The binder covers a surface of a Mycobacterium DUF4237 domain-containing protein where short helices, strands and loops meet, bringing exposed tryptophans close to acidic side chains. It is an 87-residue minibinder that presents its second and third helices to this surface. All structures and binding outcomes described here are computed rather than measured.

Target sequence: MLDEYEPRAGRTLQEFEWEFTIQGSSGETWWDWDGQAPNNGFLGEPLETNHFPSELRLDRLGSNAGGYLSPEGTPLAQRATPPGLATQYHVFEGTGRPIPLGKDNWVVQHGPAKEVFGQPGGGEQWIVLDQSTRRPVPVEELIKARLLKEIDRPE

Starting binder sequence: MTEEELREELKEMRKEGKDILKSLLESAPYKDLELENKFIELQQRLAELASEVRKSGSPELKEKRRELKREFFEDKIEAIKHGAWNQ

Each round makes substitutions in the parent, the best binder so far, and compares the variant with it.

## Round 1: R65E

R65E reverses the charge of Arg65 in binder helix 3, which lies against target Trp18 and hydrogen-bonds to the backbone of Trp18 and Glu19. Next to the parent, the variant is predicted to bind far worse, and no reliable complex emerges. Glutamate cannot donate hydrogen bonds to backbone carbonyls and is probably repelled by this acidic region.

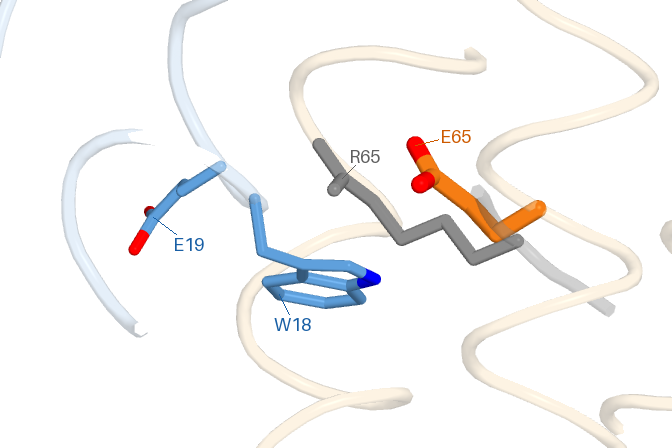
R65E beside target Trp18 and Glu19, with the old side chain gray, the new one orange and target residues blue. These views use one predicted model apiece and draw its polar contacts as dashes; a bond that most other predictions lack is treated as absent in the text.

## Round 2: F73M

F73M replaces the helix 3 ring that rests on target Ile22 and Trp30. With F73M, the modelled complex seems much more loosely bound, and its arrangement is uncertain. Methionine is also hydrophobic, so the patch may need the shape of a flat ring.

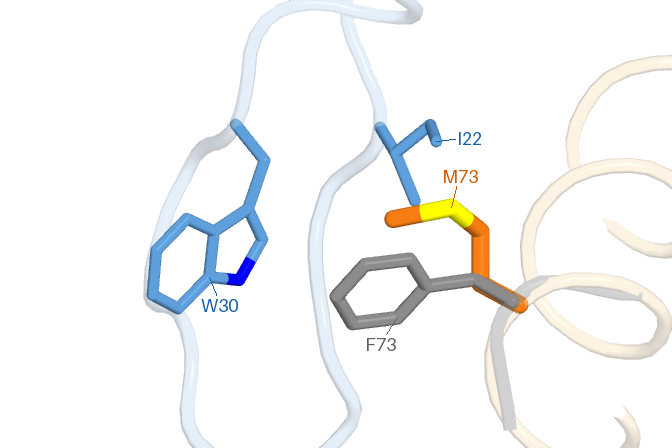
F73M, overlaid on the parent's pose, with target Ile22 and Trp30.

## Round 3: K69N

K69N shortens Lys69 in helix 3, which hydrogen-bonds to the target backbone at Trp18, Glu19 and Thr21. Judged against the parent, it confers greatly diminished predicted binding, with no dependable placement. Asparagine can donate hydrogen bonds but probably lacks the necessary reach and charge.

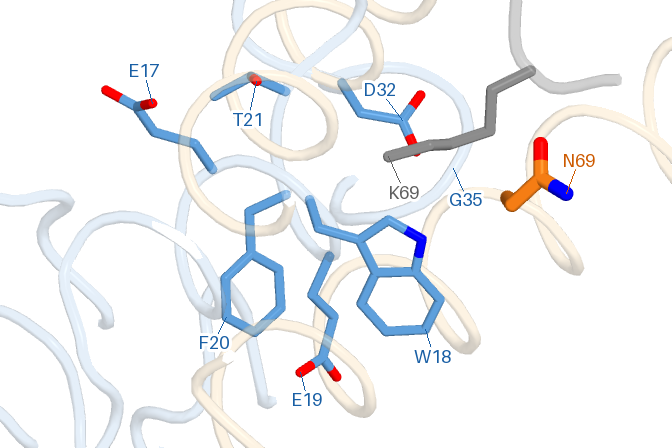
K69N, overlaid on the parent's pose, near target Trp18, Glu19 and Thr21.

## Round 4: K69F

K69F puts an aromatic ring in place of the same backbone-bonding lysine. The variant likely ranks far below the parent as a binder, and again cannot be placed reliably. Together with asparagine, this suggests that neither polarity nor bulk replaces an ammonium group on a long chain.

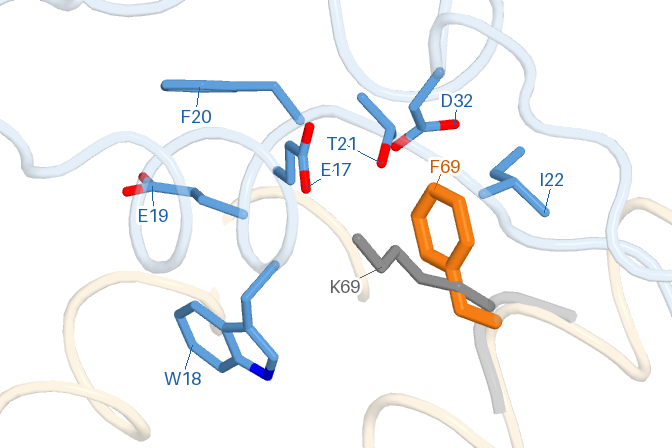
K69F, overlaid on the parent's pose, near target Trp18, Glu19 and Thr21.

## Round 5: N37D

N37D adds a negative charge in helix 2, where Asn37 has no lasting contact with the target. If it goes ahead, the parent is expected to be outperformed as a binder. Asp37 forms a salt bridge with target Arg134, and binder Asn86 gains a hydrogen bond to the backbone of target Ser132. Charge pairing plausibly extends the interface at little change in side-chain size. N37D is carried forward.

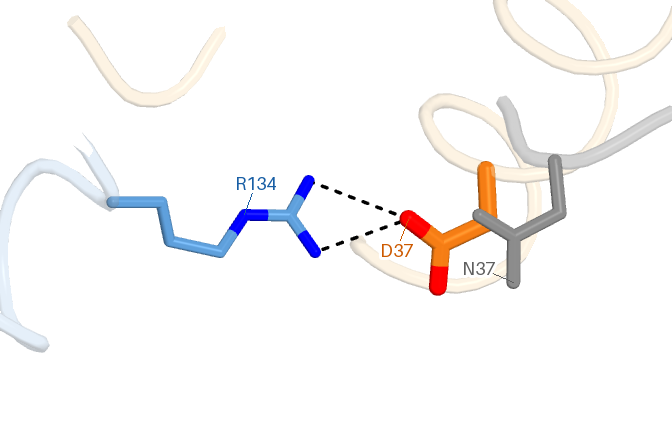
N37D beside target Arg134.

## Round 6: K62M

K62M removes the charge of Lys62 in helix 3, which lies along target Trp18 and shares a backbone hydrogen bond with it. Edited this way, the binder is predicted to bind much less strongly, without a settled pose. Methionine resembles lysine's hydrocarbon stem, so the charged tip probably matters.

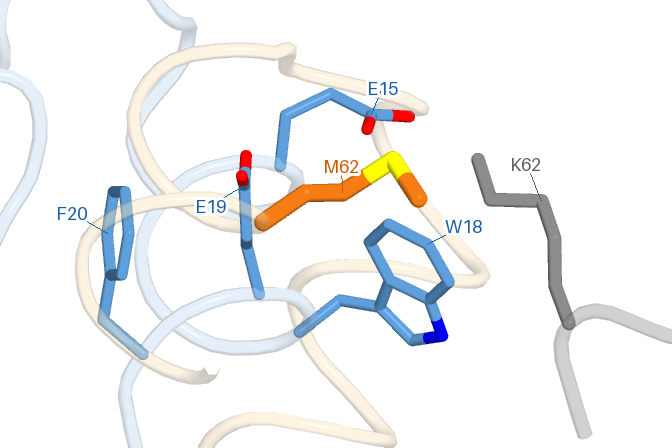
K62M, overlaid on the parent's pose, near target Glu15, Trp18 and Glu19.

## Round 7: R54Y

R54Y replaces Arg54 in helix 2, which forms salt bridges with target Glu15 and Glu19 but sits near the like-charged target Arg11. Next to the parent, the variant is predicted to bind about equally well. Tyr54 leans on target Glu15 and Trp18, while several other contacts shift. New packing and relief from repulsion may offset the lost salt bridges. The parent is kept.

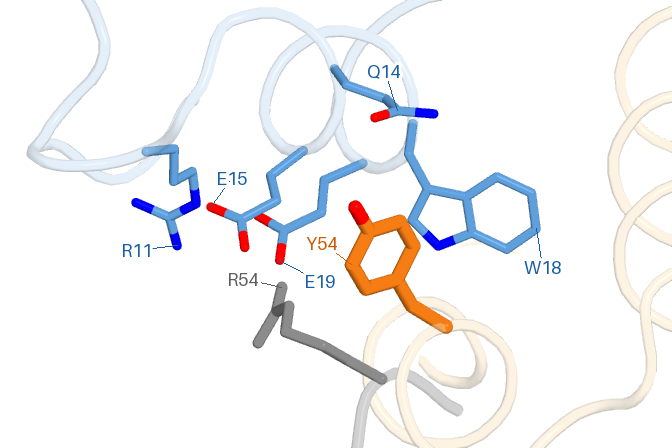
R54Y among target Arg11, Glu15, Trp18 and Glu19.

## Round 8: Q43N

Q43N trims a methylene from Gln43 in helix 2, which touches target Asp34. With Q43N, the modelled complex seems more tightly bound. Asn43 keeps that contact. Binder Arg70 gains a hydrogen bond to the backbone of target Gln23, while binder Arg65 loses its bond to target Glu19. The shorter amide may fit more comfortably, though these contacts offer no clear explanation. Q43N is carried forward.

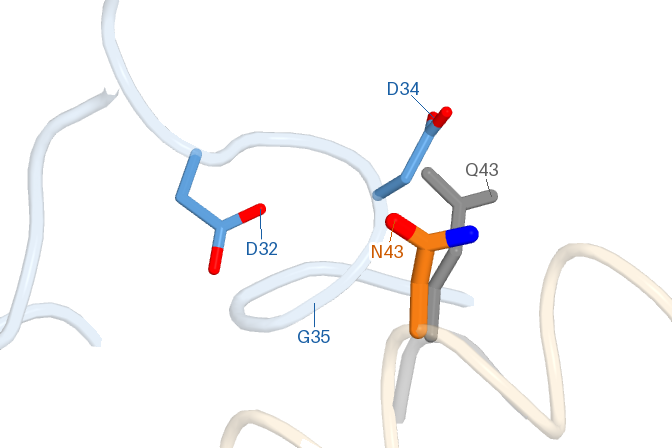
Q43N near target Asp32, Asp34 and Gly35.

## Round 9: V53M

V53M lengthens Val53 in helix 2, which sits against target Trp18. Judged against the parent, it confers sharply diminished predicted binding. Met53 still touches the tryptophan, but helix 3 loses hydrogen bonds from Arg66 to target Gln23 and from Lys69 to target Trp18 and Glu19. The extra bulk probably pushes the binder out of register.

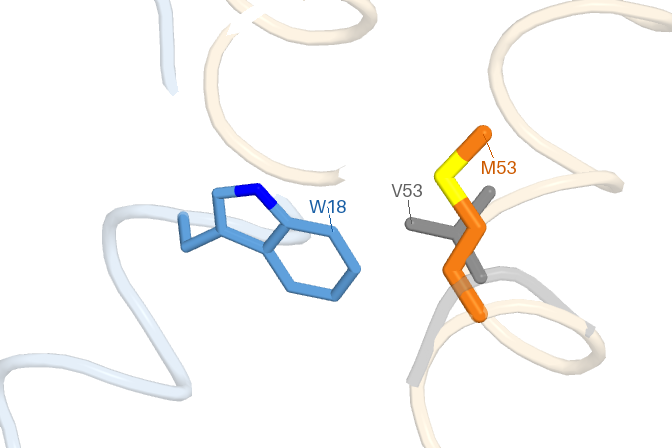
V53M against target Trp18.

## Round 10: R54N

R54N puts a short amide in place of Arg54, which pairs with target Glu19 near target Arg11. The variant likely ranks far below the parent as a binder. Asn54 makes no persistent contact, and binder Arg70 loses its bond to target Gln23. Unlike tyrosine, asparagine appears too short to offer anything in exchange for the salt bridge.

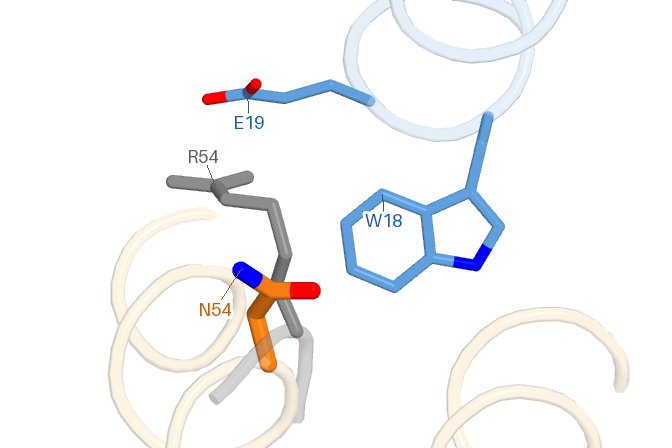
R54N near target Trp18 and Glu19.

## Round 11: R70P

R70P places proline in helix 3, where Arg70 hydrogen-bonds to the backbone of target Gln23 and touches Gly24. If it goes ahead, the parent is expected to remain much the better binder. No credible complex is obtained. Proline removes the side-chain donor and, lacking a backbone NH, probably distorts the helix too.

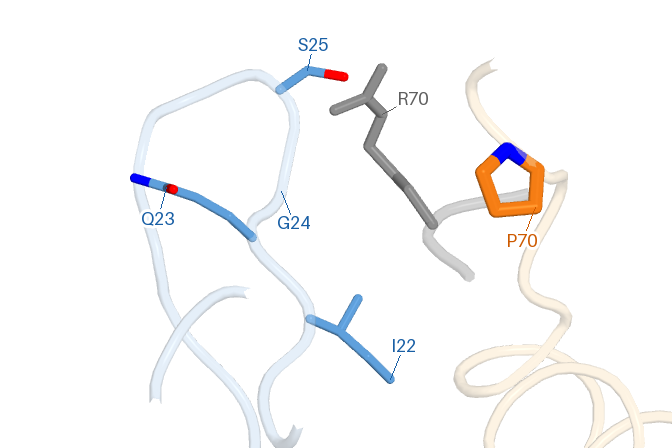
R70P, overlaid on the parent's pose, beside target Ile22 to Ser25.

## Round 12: D37Y+I40F+A47H+K69I

In the parent, Asp37 pairs with target Arg134, Ile40 touches target Asp34 and Pro38, Ala47 sits against target Gly35, and Lys69 bonds to the target backbone. With D37Y+I40F+A47H+K69I, the binder is predicted to bind much less strongly, and its position is unresolved. Losing Lys69 could suffice, given earlier rounds, but the lost salt bridge and added bulk may contribute.

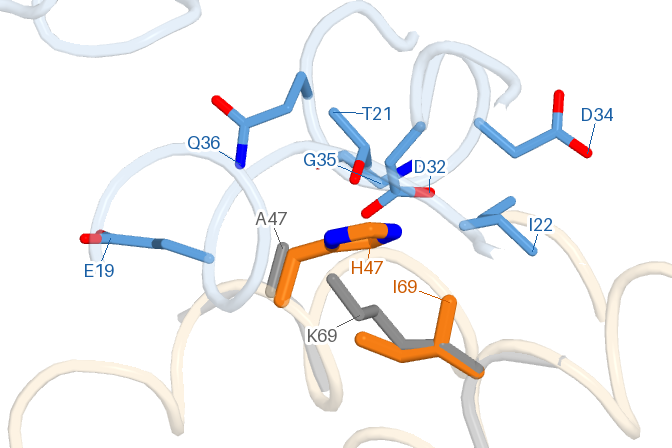
K69I and A47H, overlaid on the parent's pose, near target Glu19, Thr21, Asp34 and Gly35.

## Round 13: R54K

R54K exchanges one long cation for another beside target Glu19 and Arg11. Next to the parent, the variant is predicted to bind about equally well. Lys54 keeps both the salt bridge and the like-charged neighbor and also touches target Trp18, while binder Arg65 regains its bond to target Glu19. Reaching this patch seems to matter more than the particular end group. The parent is kept.

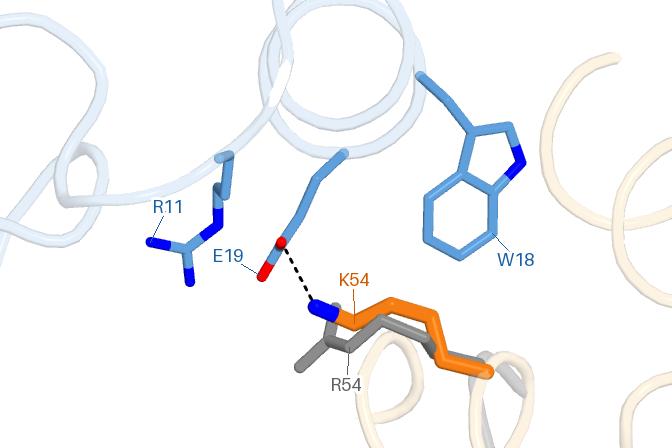
R54K among target Arg11, Trp18 and Glu19.

## Round 14: R54I+K62Q+F73Y+E74K

R54I+K62Q+F73Y+E74K alters the binder residues facing target Glu19, Trp18, the Ile22/Trp30 patch and, marginally, Ser25, respectively. The modelled complex seems much more loosely bound. The new side chains stay near the same sites, but the salt bridge at binder position 54 and the hydrogen bond at 62 disappear. Binder Ala50 and Val53 also leave target Trp18, and binder Glu36 loses its salt bridge with target Arg134. Weaker anchoring around Trp18 is a plausible cause, although no substitution is isolated.

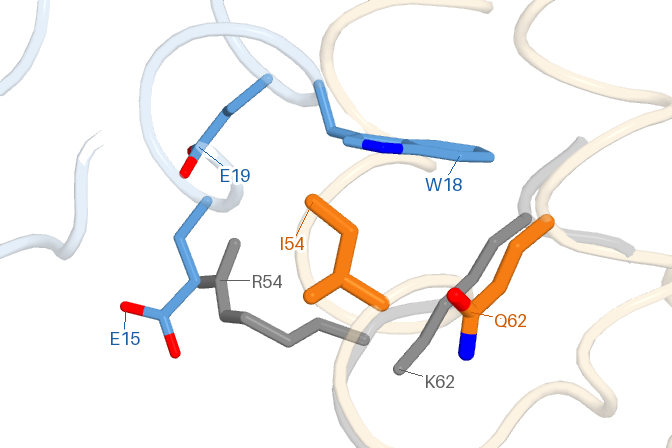
R54I and K62Q near target Glu15, Trp18 and Glu19.

## Round 15: L33E+E36Q+Q44H+F73H

In helix 2, Leu33 touches target Arg134, Glu36 forms a salt bridge with it, and Gln44 rests on target Pro38. In helix 3, Phe73 covers target Ile22 and Trp30. Judged against the parent, L33E+E36Q+Q44H+F73H confers improved predicted binding.

Glu33 still touches Arg134, and Gln36 hydrogen-bonds to it. His44 keeps the Pro38 contact and adds a hydrogen bond to the backbone of target Gly35, while His73 preserves the ring contacts. Binder Asn86 settles against target Thr133 and Arg134, and binder Arg65 regains its bond to target Glu19. These added contacts may explain the gain, but no single substitution can be credited. All four are carried forward.

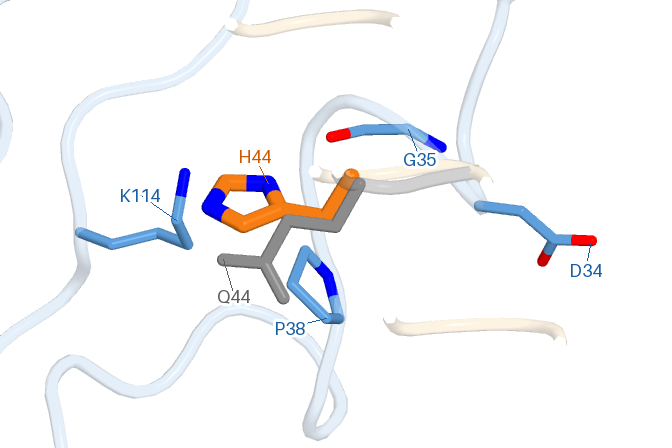
Q44H near target Asp34, Gly35 and Pro38.

## Round 16: E26D+E33L+A50I+R54Q

Glu26 in helix 1 has no stable target contact, Glu33 touches target Arg134, Ala50 lies against target Trp18 and Glu19, and Arg54 pairs with Glu19. With E26D+E33L+A50I+R54Q, the variant likely ranks below the parent as a binder. Leu33 spreads across target Ser132 to Arg134, Ile50 keeps alanine's partners, and Gln54 touches Trp18 and hydrogen-bonds to Glu19. However, binder Gln36 loses its bond to Arg134, and binder Asn86 leaves Ser132 and Thr133. These losses may outweigh the new contacts, though the substitutions' effects cannot be separated.

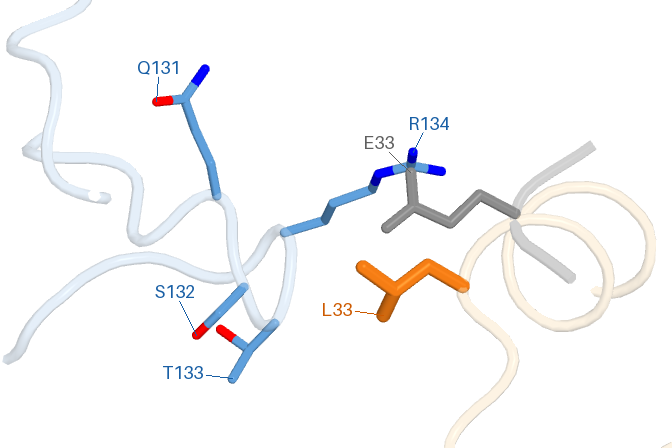
E33L beside target Gln131 to Arg134.

## The resulting design and its interface

The best design comes from round 15 and carries L33E+E36Q+N37D+Q43N+Q44H+F73H. It is predicted to bind far better than the starting design, with a confidently modelled interface.

Final binder sequence: MTEEELREELKEMRKEGKDILKSLLESAPYKDEELQDKFIELNHRLAELASEVRKSGSPELKEKRRELKREFHEDKIEAIKHGAWNQ

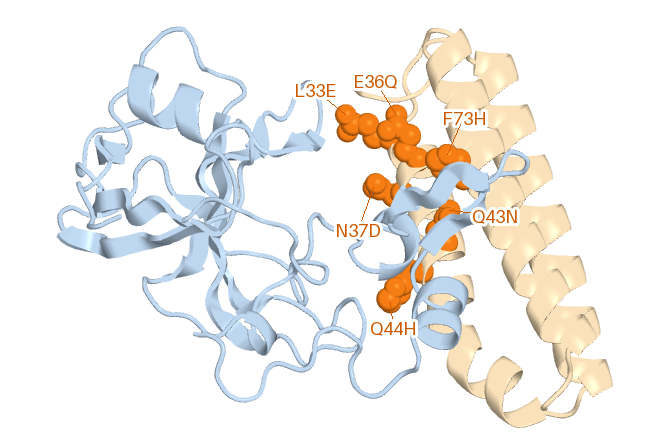
The final complex, with the target pale blue, the binder pale orange and side chains that differ from the start as orange spheres.

Around target Trp18 to Thr21, the predictions favor long, positively charged side chains at binder positions 62, 65 and 69, which supply hydrogen bonds to this stretch. They favor compact valine at 53 and a side chain at 54 that reaches the target, with arginine, lysine and tyrosine performing similarly. Binder Arg70 bonds to the adjoining target strand, and the Ile22/Trp30 patch appears to prefer a ring at 73, either phenylalanine or, in the final combination, histidine.

Along helix 2, the predictions favor aspartate at 37 opposite target Arg134 and asparagine at 43 beside target Asp34. Glu33, Gln36 and His44 are supported only as a group with His73. They disfavor removing or reversing the positive charges at 62, 65 and 69, methionine at 53 or 73, a short amide at 54, and proline within helix 3.